# Mutating a minibinder against an IS200/IS605 family transposase

The target is an IS200/IS605 family transposase from Euryarchaeota.

Target sequence: MGEKRSNHAVYNANYHFVWCPKYRHAILEPIEGSLEVSFRGVCDEYDYEILSLHISPDHIHLFLSAHPKHSPSEIARAVKSITVREMWEQHESFLEEYLWGGGFWERSYYIGTAGTVSTETIERYIERTGHV

Starting binder sequence: MKSKDEEENEIYQEINKSIKKSKPPFSSEESILKALKIFSEVIGIPPEKIEEKEKPDGREYSIPKGDISWILIIDPDGNAVLGIREN

Backbone model:
């Protein structure tokens, strides 16, 4: 084994992403199966390892592992853009009822936490209090 | 020379490491100011550029840098959450 080489092949970076649909519409349940296939497909293509994926009606949690050369914003751009395209291709009529301006995901997302913040704390913050 | 993506990942990792090392909760004004100093120093933007917005469940601090804005949320219990907004 190349002990004198850097050990970058030993570690990937872990990310915890939280996203929600634009306007935090509760639209994900009817398309959950298609959405999960889309997430798994793009992550497989880009060699991002899904550690877990949780799809709730109005947000998702994505835990993934990727080579540390990739940035959080690079990963988010790739995953969000492909999943958006595929959801519109498969569910256009359904999505038009909620998203007549186009698009799909909200621009803001949360990545990683410091300390002991729970997923419930992140969910409580990310637009529930700012809807009004 | 590091790519923009490698630099961003280093910022992400260093913020999380430095915030954790400072031992939340950030419940006092002094501890909050310490967290904000870490936030601005790691990103390389003067602390005067931090935008603050009060939310019902905490305070949001943001620093624009290029194509994204870095977001640090400190909730009323002093927990810190790191976020990104695409500009």
């Amino acid at each position: 084994m190349g002990e004198k080489r850097s050990n970058h092949a030993v570690y990937n970076a872990n990310y915890h992403f939280v996203w929600c649909p634009k306007y935090r519409h509760a639209i994900l349940e009817p398309i959950e199966g298609s959405l999960e296939v889309s997430f798994r497909g793009v992550c497989d293509e880009y060699d991002y390892e899904i550690l877990s994926l949780h799809i709730s009606p109005d947000h998702i949690h994505l835990f993934l592992s990727a080579h540390p050369k990739h940035s959080p914003s690079e990963i988010a751009r790739a995953v969000k853009s492909i999943t958006v395209r595929e959801m519109w291709e498969q569910h256009e009529s359904f999505l038009e009822e909620y998203l007549w301006g186009g698009g799909f995901w909200e621009r803001s997302y949360y990545i990683g936490t410091a300390g002991t913040v729970s997923t419930e704390t992140i969910e409580r913050y990310i637009e529930r209090t700012g809807h009004v | 020379m590091k790519s923009k993506d490698e630099e961003e990942n280093e910022i992400y990792q260093e913020i999380n490491k430095s915030i954790k090392k400072s031992k939340p909760p950030f419940s006092s004004e002094e501890s909050i100011l310490k967290a904000l100093k870490i936030f601005s120093e790691v990103i390389g933007i003067p602390p005067e550029k931090i935008e603050e917005k009060e939310k019902p469940d905490g305070r949001e601090y943001s620093i624009p840098k290029g194509d994204i804005s870095w977001i640090l949320i400190i909730d009323p219990d002093g927990n810190a959450v790191l976020g990104i907004r695409e500009n």

All structures and binding changes here are computed predictions, not measurements.

## Trial 1

Binder Asp5, in the first helix, hydrogen-bonds to target Ser71 and lies against the similarly charged Glu74. If we introduce Asp5Asn, does predicted binding go down?

Result: No, it goes up, and this becomes the baseline. Asn5 hydrogen-bonds to both target residues. The neutral amide probably turns a repulsion into an attraction.

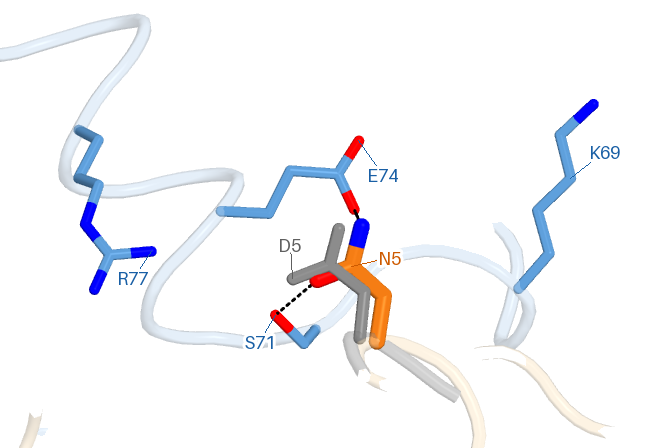
Asp5Asn, with the old side chain gray, the new one orange, and target Lys69, Ser71, Glu74 and Arg77 blue. Each close-up shows one of several predicted models, with close polar atoms joined by dashes; the text follows the consensus of the predictions, so the two can differ.

## Trial 2

Binder Ala80, in the fourth strand, shares a backbone hydrogen bond with target Ala114. Could Ala80Pro weaken the interaction?

Result: Unlikely; predicted binding stays similar, and the baseline is unchanged. Proline, which has no backbone NH, loses the bond and only grazes target Val117. That bond appears dispensable.

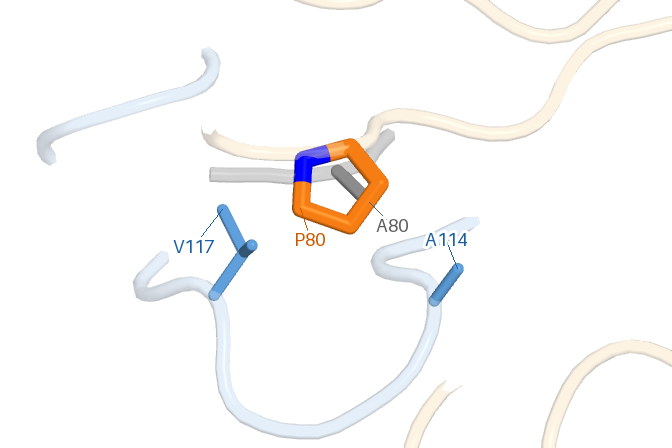
Ala80Pro beside target Ala114 and Val117.

## Trial 3

Binder Glu6 rests against target Lys69, while the binder's loop residue Asp67 forms a salt bridge with target Arg77. How would you describe the impact of Glu6Ile/Asp67Leu?

Result: Strongly negative in the prediction, so the baseline stays. No reliable bound arrangement emerges. Hydrophobic replacements plausibly suit these basic neighbours poorly, but neither mutation is isolated.

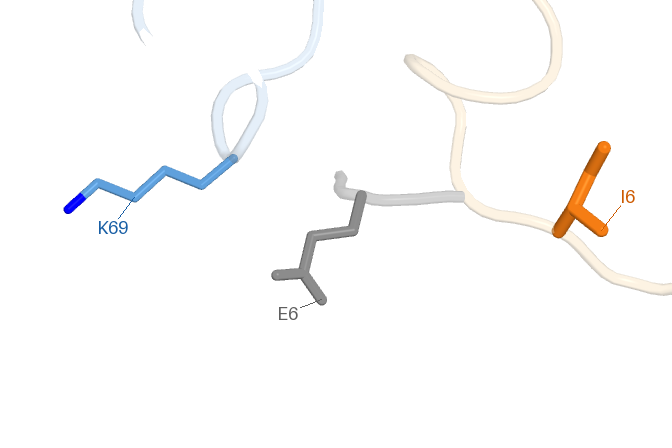
Glu6Ile near target Lys69, with the variant overlaid on the baseline pose.

## Trial 4

Binder Asn9, in the first helix, hydrogen-bonds to target Tyr15 and the Pro68 backbone. Does Asn9Gln lower predicted binding?

Result: No, it rises, and the mutation is kept. Gln9 still bonds to target Tyr15 and touches Pro68, but loses the backbone bond. Its longer reach may fit better, though the contacts do not explain the gain.

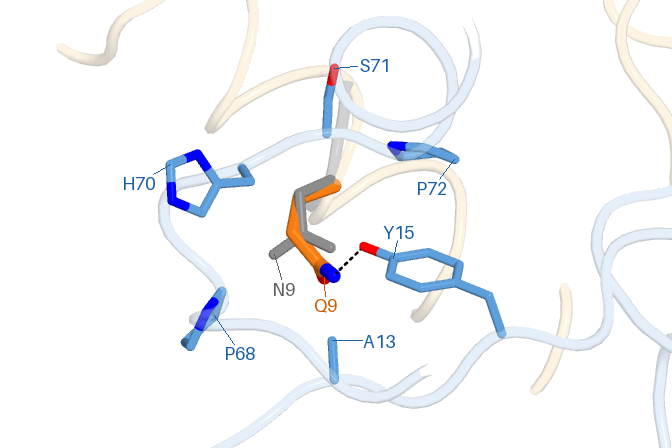
Asn9Gln among target Tyr15, Pro68 and Pro72.

## Trial 5

In the binder's fourth strand, Leu82 pairs with the backbone of target Ile111 and Gly112. Binder Ile84 pairs with target Tyr109 and nestles against Pro72, Ser73 and Ile111. Could Leu82Glu/Ile84Phe weaken the interaction?

Result: Yes, predicted binding weakens greatly, and both are discarded. Glu82 trades target Ile111 for Ala114, while Phe84 pairs with target Tyr110 and reaches Phe17 and Ala76. The added charge or bulk may push the strand out of alignment.

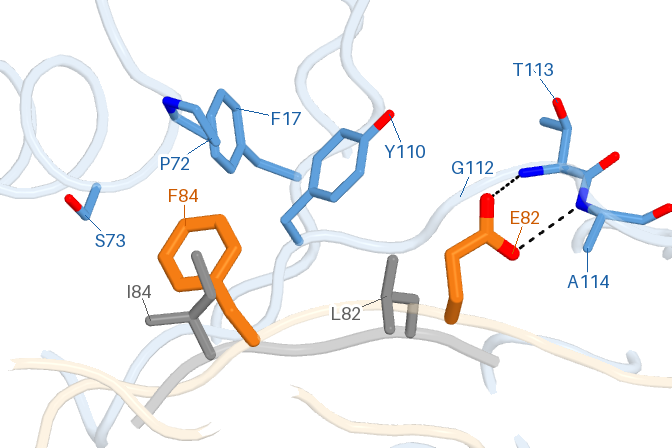
Leu82Glu/Ile84Phe with target Phe17, Pro72, Tyr110, Gly112 and Ala114.

## Trial 6

Binder Ala80 bonds to the backbone of target Ala114, and binder Leu82 to target Ile111 and Gly112. What impact would you expect from Ala80Asn/Leu82Phe?

Result: A large predicted loss, so neither is kept. Asn80 has no lasting contact. Phe82 keeps the bond to target Ile111, loses Gly112 and leans on Thr113 instead. Since the Ala114 bond seems dispensable in trial 2, the bulky ring is the likelier cause.

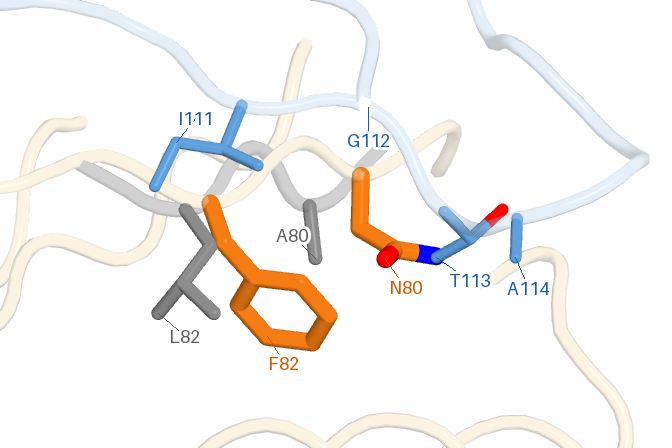
Ala80Asn/Leu82Phe along target Ile111 to Ala114.

## Trial 7

Binder Asp67 and Glu86 both form salt bridges with target Arg77, and Glu86 also bonds to target Arg107 and Tyr109. Gly44, in a binder loop, has no stable contact. With Gly44Lys/Asp67Lys/Glu86Ile, does predicted binding go down?

Result: Yes, it drops sharply, and the baseline stands. Neither lysine engages the target, and Ile86 retains only a backbone bond to target Arg107. Removing acids and adding positive charge near target Arg77 probably hurts.

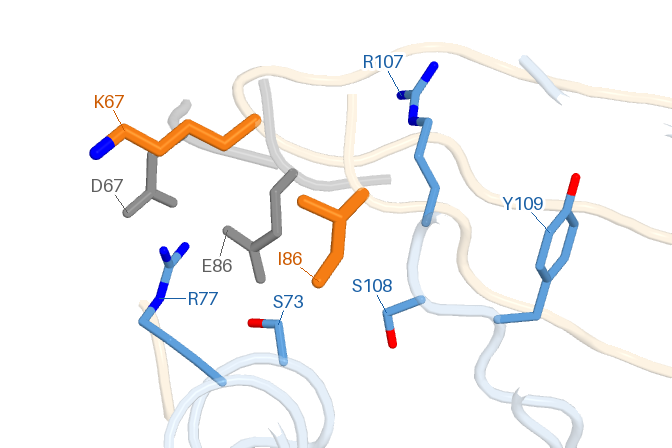
Asp67Lys/Glu86Ile around target Arg77, Arg107 and Tyr109.

## Trial 8

Tyr12, in the binder's first helix, lies against target Tyr15 and Ile111 and bonds to the Asn14 backbone. Binder loop residue Asp77 forms a salt bridge with target Arg124. Could Tyr12Trp/Asp77Asn weaken the interaction?

Result: Yes, modelled binding is far weaker, and the pair is dropped. Trp12 adds contact with target Pro72 and Gly112 but loses the hydrogen bond, while Asn77 loses the bridge. Strand contacts shift too, so crowding, lost charge or both may be responsible.

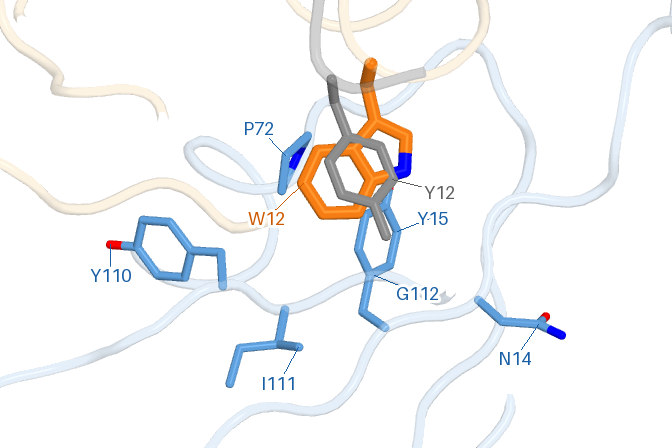
Tyr12Trp among target Asn14, Tyr15, Pro72 and Ile111.

## Trial 9

Binder Asp67 and Glu86 share target Arg77, and binder Ala80 pairs with target Ala114. How would you describe the impact of Asp67Thr/Ala80Asp/Glu86Pro?

Result: Very negative, by prediction; the baseline remains. The binder cannot be placed with confidence. Both acidic partners of target Arg77 are gone, and proline may also disrupt backbone pairing with target Arg107.

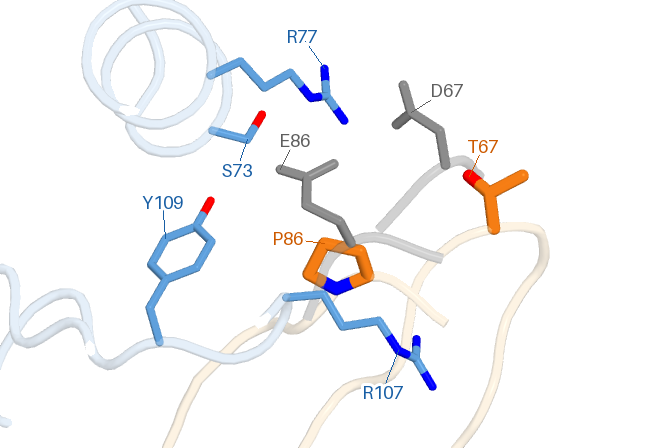
Asp67Thr/Glu86Pro, superimposed on the baseline pose, near target Arg77, Arg107 and Tyr109.

## Trial 10

Glu8, in the binder's first helix, lies along target Ser71, Pro72 and Ser73, bonding to Ser73's side chain and backbone. Binder Asp67 pairs with target Arg77. Does Glu8Asp/Asp67Gln reduce predicted binding?

Result: Yes, steeply, so neither carries forward. Asp8 keeps only a bond to target Ser73, and Gln67 disengages. Shorter reach and the missing salt bridge could both contribute.

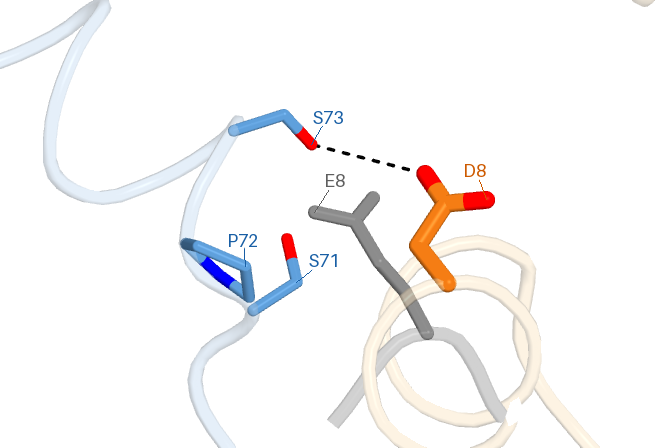
Glu8Asp beside target Ser71, Pro72 and Ser73.

## Trial 11

Binder loop residue Asp57 touches target Arg128. On the binder's strands, Ile71 grazes target Ser108, and Val81 meets target Tyr110 and Ile122. Could Asp57Gly/Ile71Leu/Val81Ile weaken the interaction?

Result: Unlikely; it is predicted to strengthen, and all three join the baseline. The Gly57 backbone bonds to target Thr129, Leu71 remains peripheral, and Ile81 additionally reaches target Tyr125. Fuller hydrophobic packing and a more adaptable loop may help, though their effects are not separated.

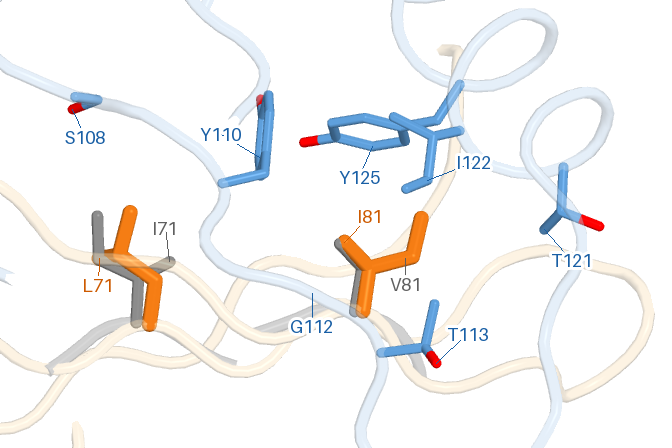
Ile71Leu/Val81Ile with target Ser108, Tyr110, Ile122 and Tyr125.

## Trial 12

Binder Glu8 now hydrogen-bonds to target Ser71 and Ser73 while touching Pro72. What is the likely impact of Glu8Thr?

Result: Negative in the prediction, so Glu8 stays. Thr8 touches only target Ser71 and loses the hydrogen bonds. The short, branched side chain apparently cannot span this site.

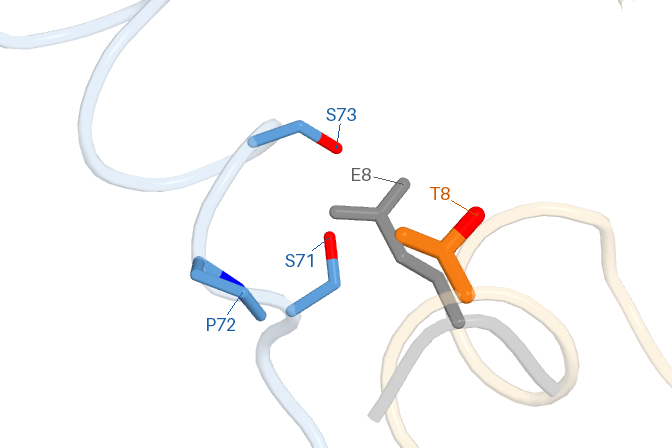
Glu8Thr facing target Ser71, Pro72 and Ser73.

## Trial 13

Binder Asp67 and Glu86 engage target Arg77, while binder Leu82 pairs with target Ile111 and Gly112. If we introduce Asp67Glu/Leu82His/Glu86Ala, does predicted binding go down?

Result: Yes, by a wide margin, and the baseline holds. Both salt bridges vanish, and His82 pairs only with target Gly112. Glu67 keeps its charge yet finds no steady partner, suggesting that geometry matters too, although the accompanying mutations could be responsible.

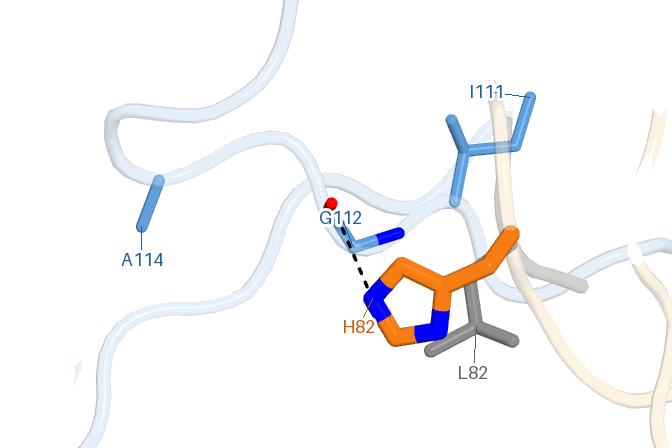
Leu82His next to target Ile111, Gly112 and Ala114.

## Trial 14

Binder Tyr12 sits among target Tyr15, Pro72 and Ile111, bonding to the Asn14 and Ile111 backbones. Binder Ala80 pairs with target Ala114. Could Tyr12Phe/Ala80Pro weaken the interaction?

Result: Unlikely; predicted binding improves, and both are adopted. Those hydrogen bonds disappear, but Phe12 keeps the ring's packing and adds target Thr113, while Pro80 brushes target Val117. Ala80Pro alone is neutral on an earlier baseline, so Phe12 probably drives the gain, perhaps because this largely nonpolar patch prefers a ring without a hydroxyl.

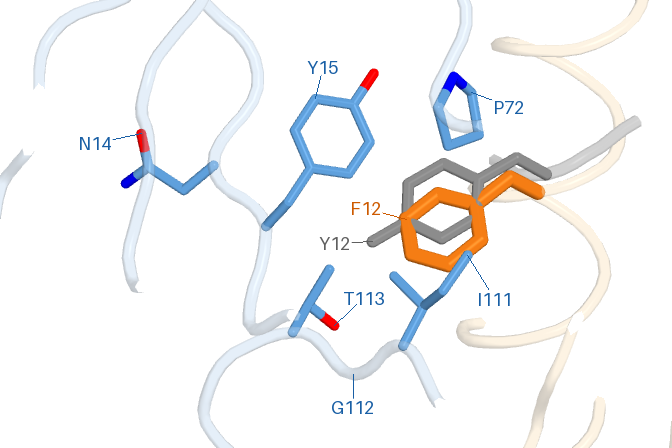
Tyr12Phe among target Tyr15, Pro72, Ile111 and Thr113.

## Trial 15

Binder Ser3, in a loop, skims target Lys69. In the binder's first helix, Asn16 lightly touches target Thr113 and Thr116, and Lys20 grazes target Gly115. How would you describe the impact of Ser3Thr/Asn16Ser/Lys20Glu?

Result: Positive in the prediction, making this the baseline. Thr3 has no persistent contact, and Ser16 and Glu20 remain marginal. The contacts offer no clear explanation.

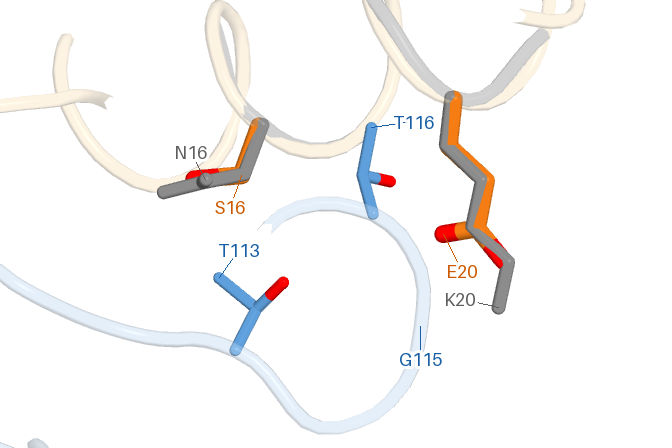
Asn16Ser/Lys20Glu near target Thr113, Gly115 and Thr116.

## Trial 16

Binder Glu8 bonds to target Ser71 and Ser73. Binder Ile84 pairs with target Tyr109 and contacts Pro72, Ser73 and Ile111. Does predicted binding fall with Glu8Ile/Ile84Leu?

Result: Yes, it falls heavily, and both are rejected. Ile8 hardly reaches target Ser73, and Leu84 shifts to target Tyr110, as Phe84 does in trial 5. Lost polar bonds and altered strand pairing may both matter.

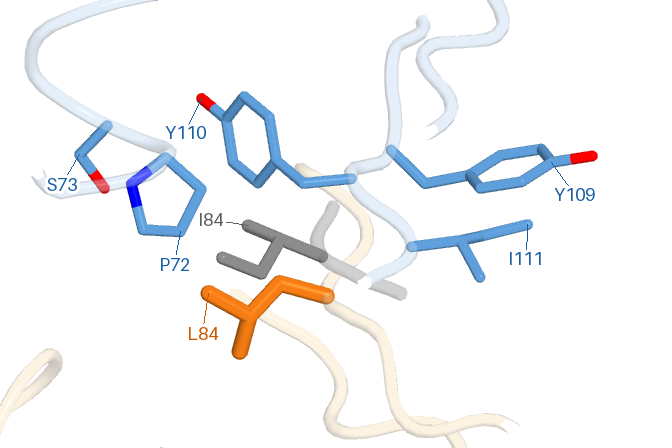
Ile84Leu with target Pro72, Tyr109, Tyr110 and Ile111.

## Trial 17

Binder Glu8 bonds to target Ser71 and Ser73, and binder Leu82 pairs with target Ile111. Could Glu8Gln/Leu82Ser weaken the interaction?

Result: Yes, it is predicted to weaken greatly, so the baseline stays. Gln8 preserves glutamate's contacts, but Ser82 switches to target Gly112, and binder Ile81 and Ile84 lose contact with target Tyr110 and Ile111, respectively. This points toward Ser82, although the lost charge may also count.

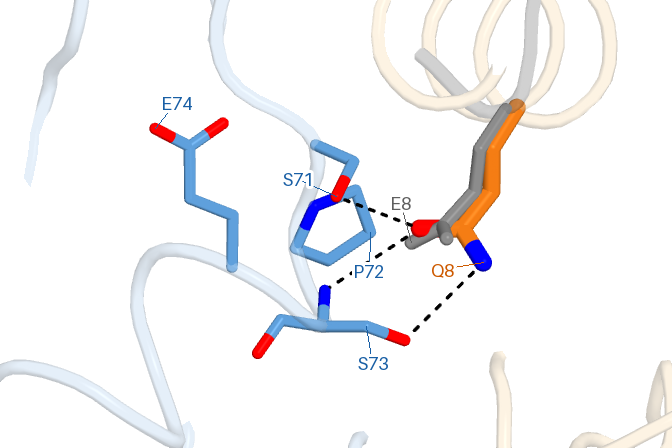
Glu8Gln beside target Ser71, Pro72, Ser73 and Glu74.

## What this target wants from a binder

The best design comes from trial 15 and is predicted to bind far better than the start. It carries Ser3Thr/Asp5Asn/Asn9Gln/Tyr12Phe/Asn16Ser/Lys20Glu/Asp57Gly/Ile71Leu/Ala80Pro/Val81Ile.

Final sequence: MKTKNEEEQEIFQEISKSIEKSKPPFSSEESILKALKIFSEVIGIPPEKIEEKEKPGGREYSIPKGDISWLLIIDPDGNPILGIREN

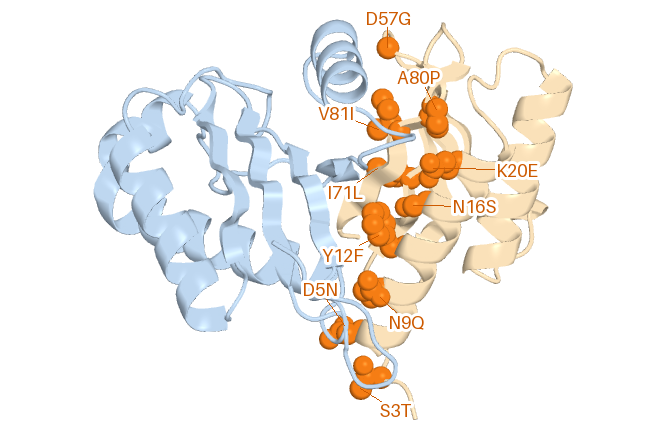
The final complex, with the target pale blue, the binder pale orange and the mutated side chains as orange spheres.

On the binder's first helix, the predictions favor a neutral amide at position 5 beside target Glu74, glutamate at 8 spanning target Ser71 to Ser73, glutamine at 9, and phenylalanine at 12 against target Tyr15, Pro72 and Ile111.

On the binder's fourth strand, they favor aliphatic side chains: Ile81 against target Tyr110, Ile122 and Tyr125, with Leu82 and Ile84 maintaining backbone pairing to target Ile111 and Tyr109. Binder Asp67 and Glu86 supply acidic partners for target Arg77.

The predictions disfavor shortening binder position 8. They also argue against replacing binder Leu82 or Ile84, removing those acidic partners, or placing tryptophan at 12, though these warnings rest on combined mutations.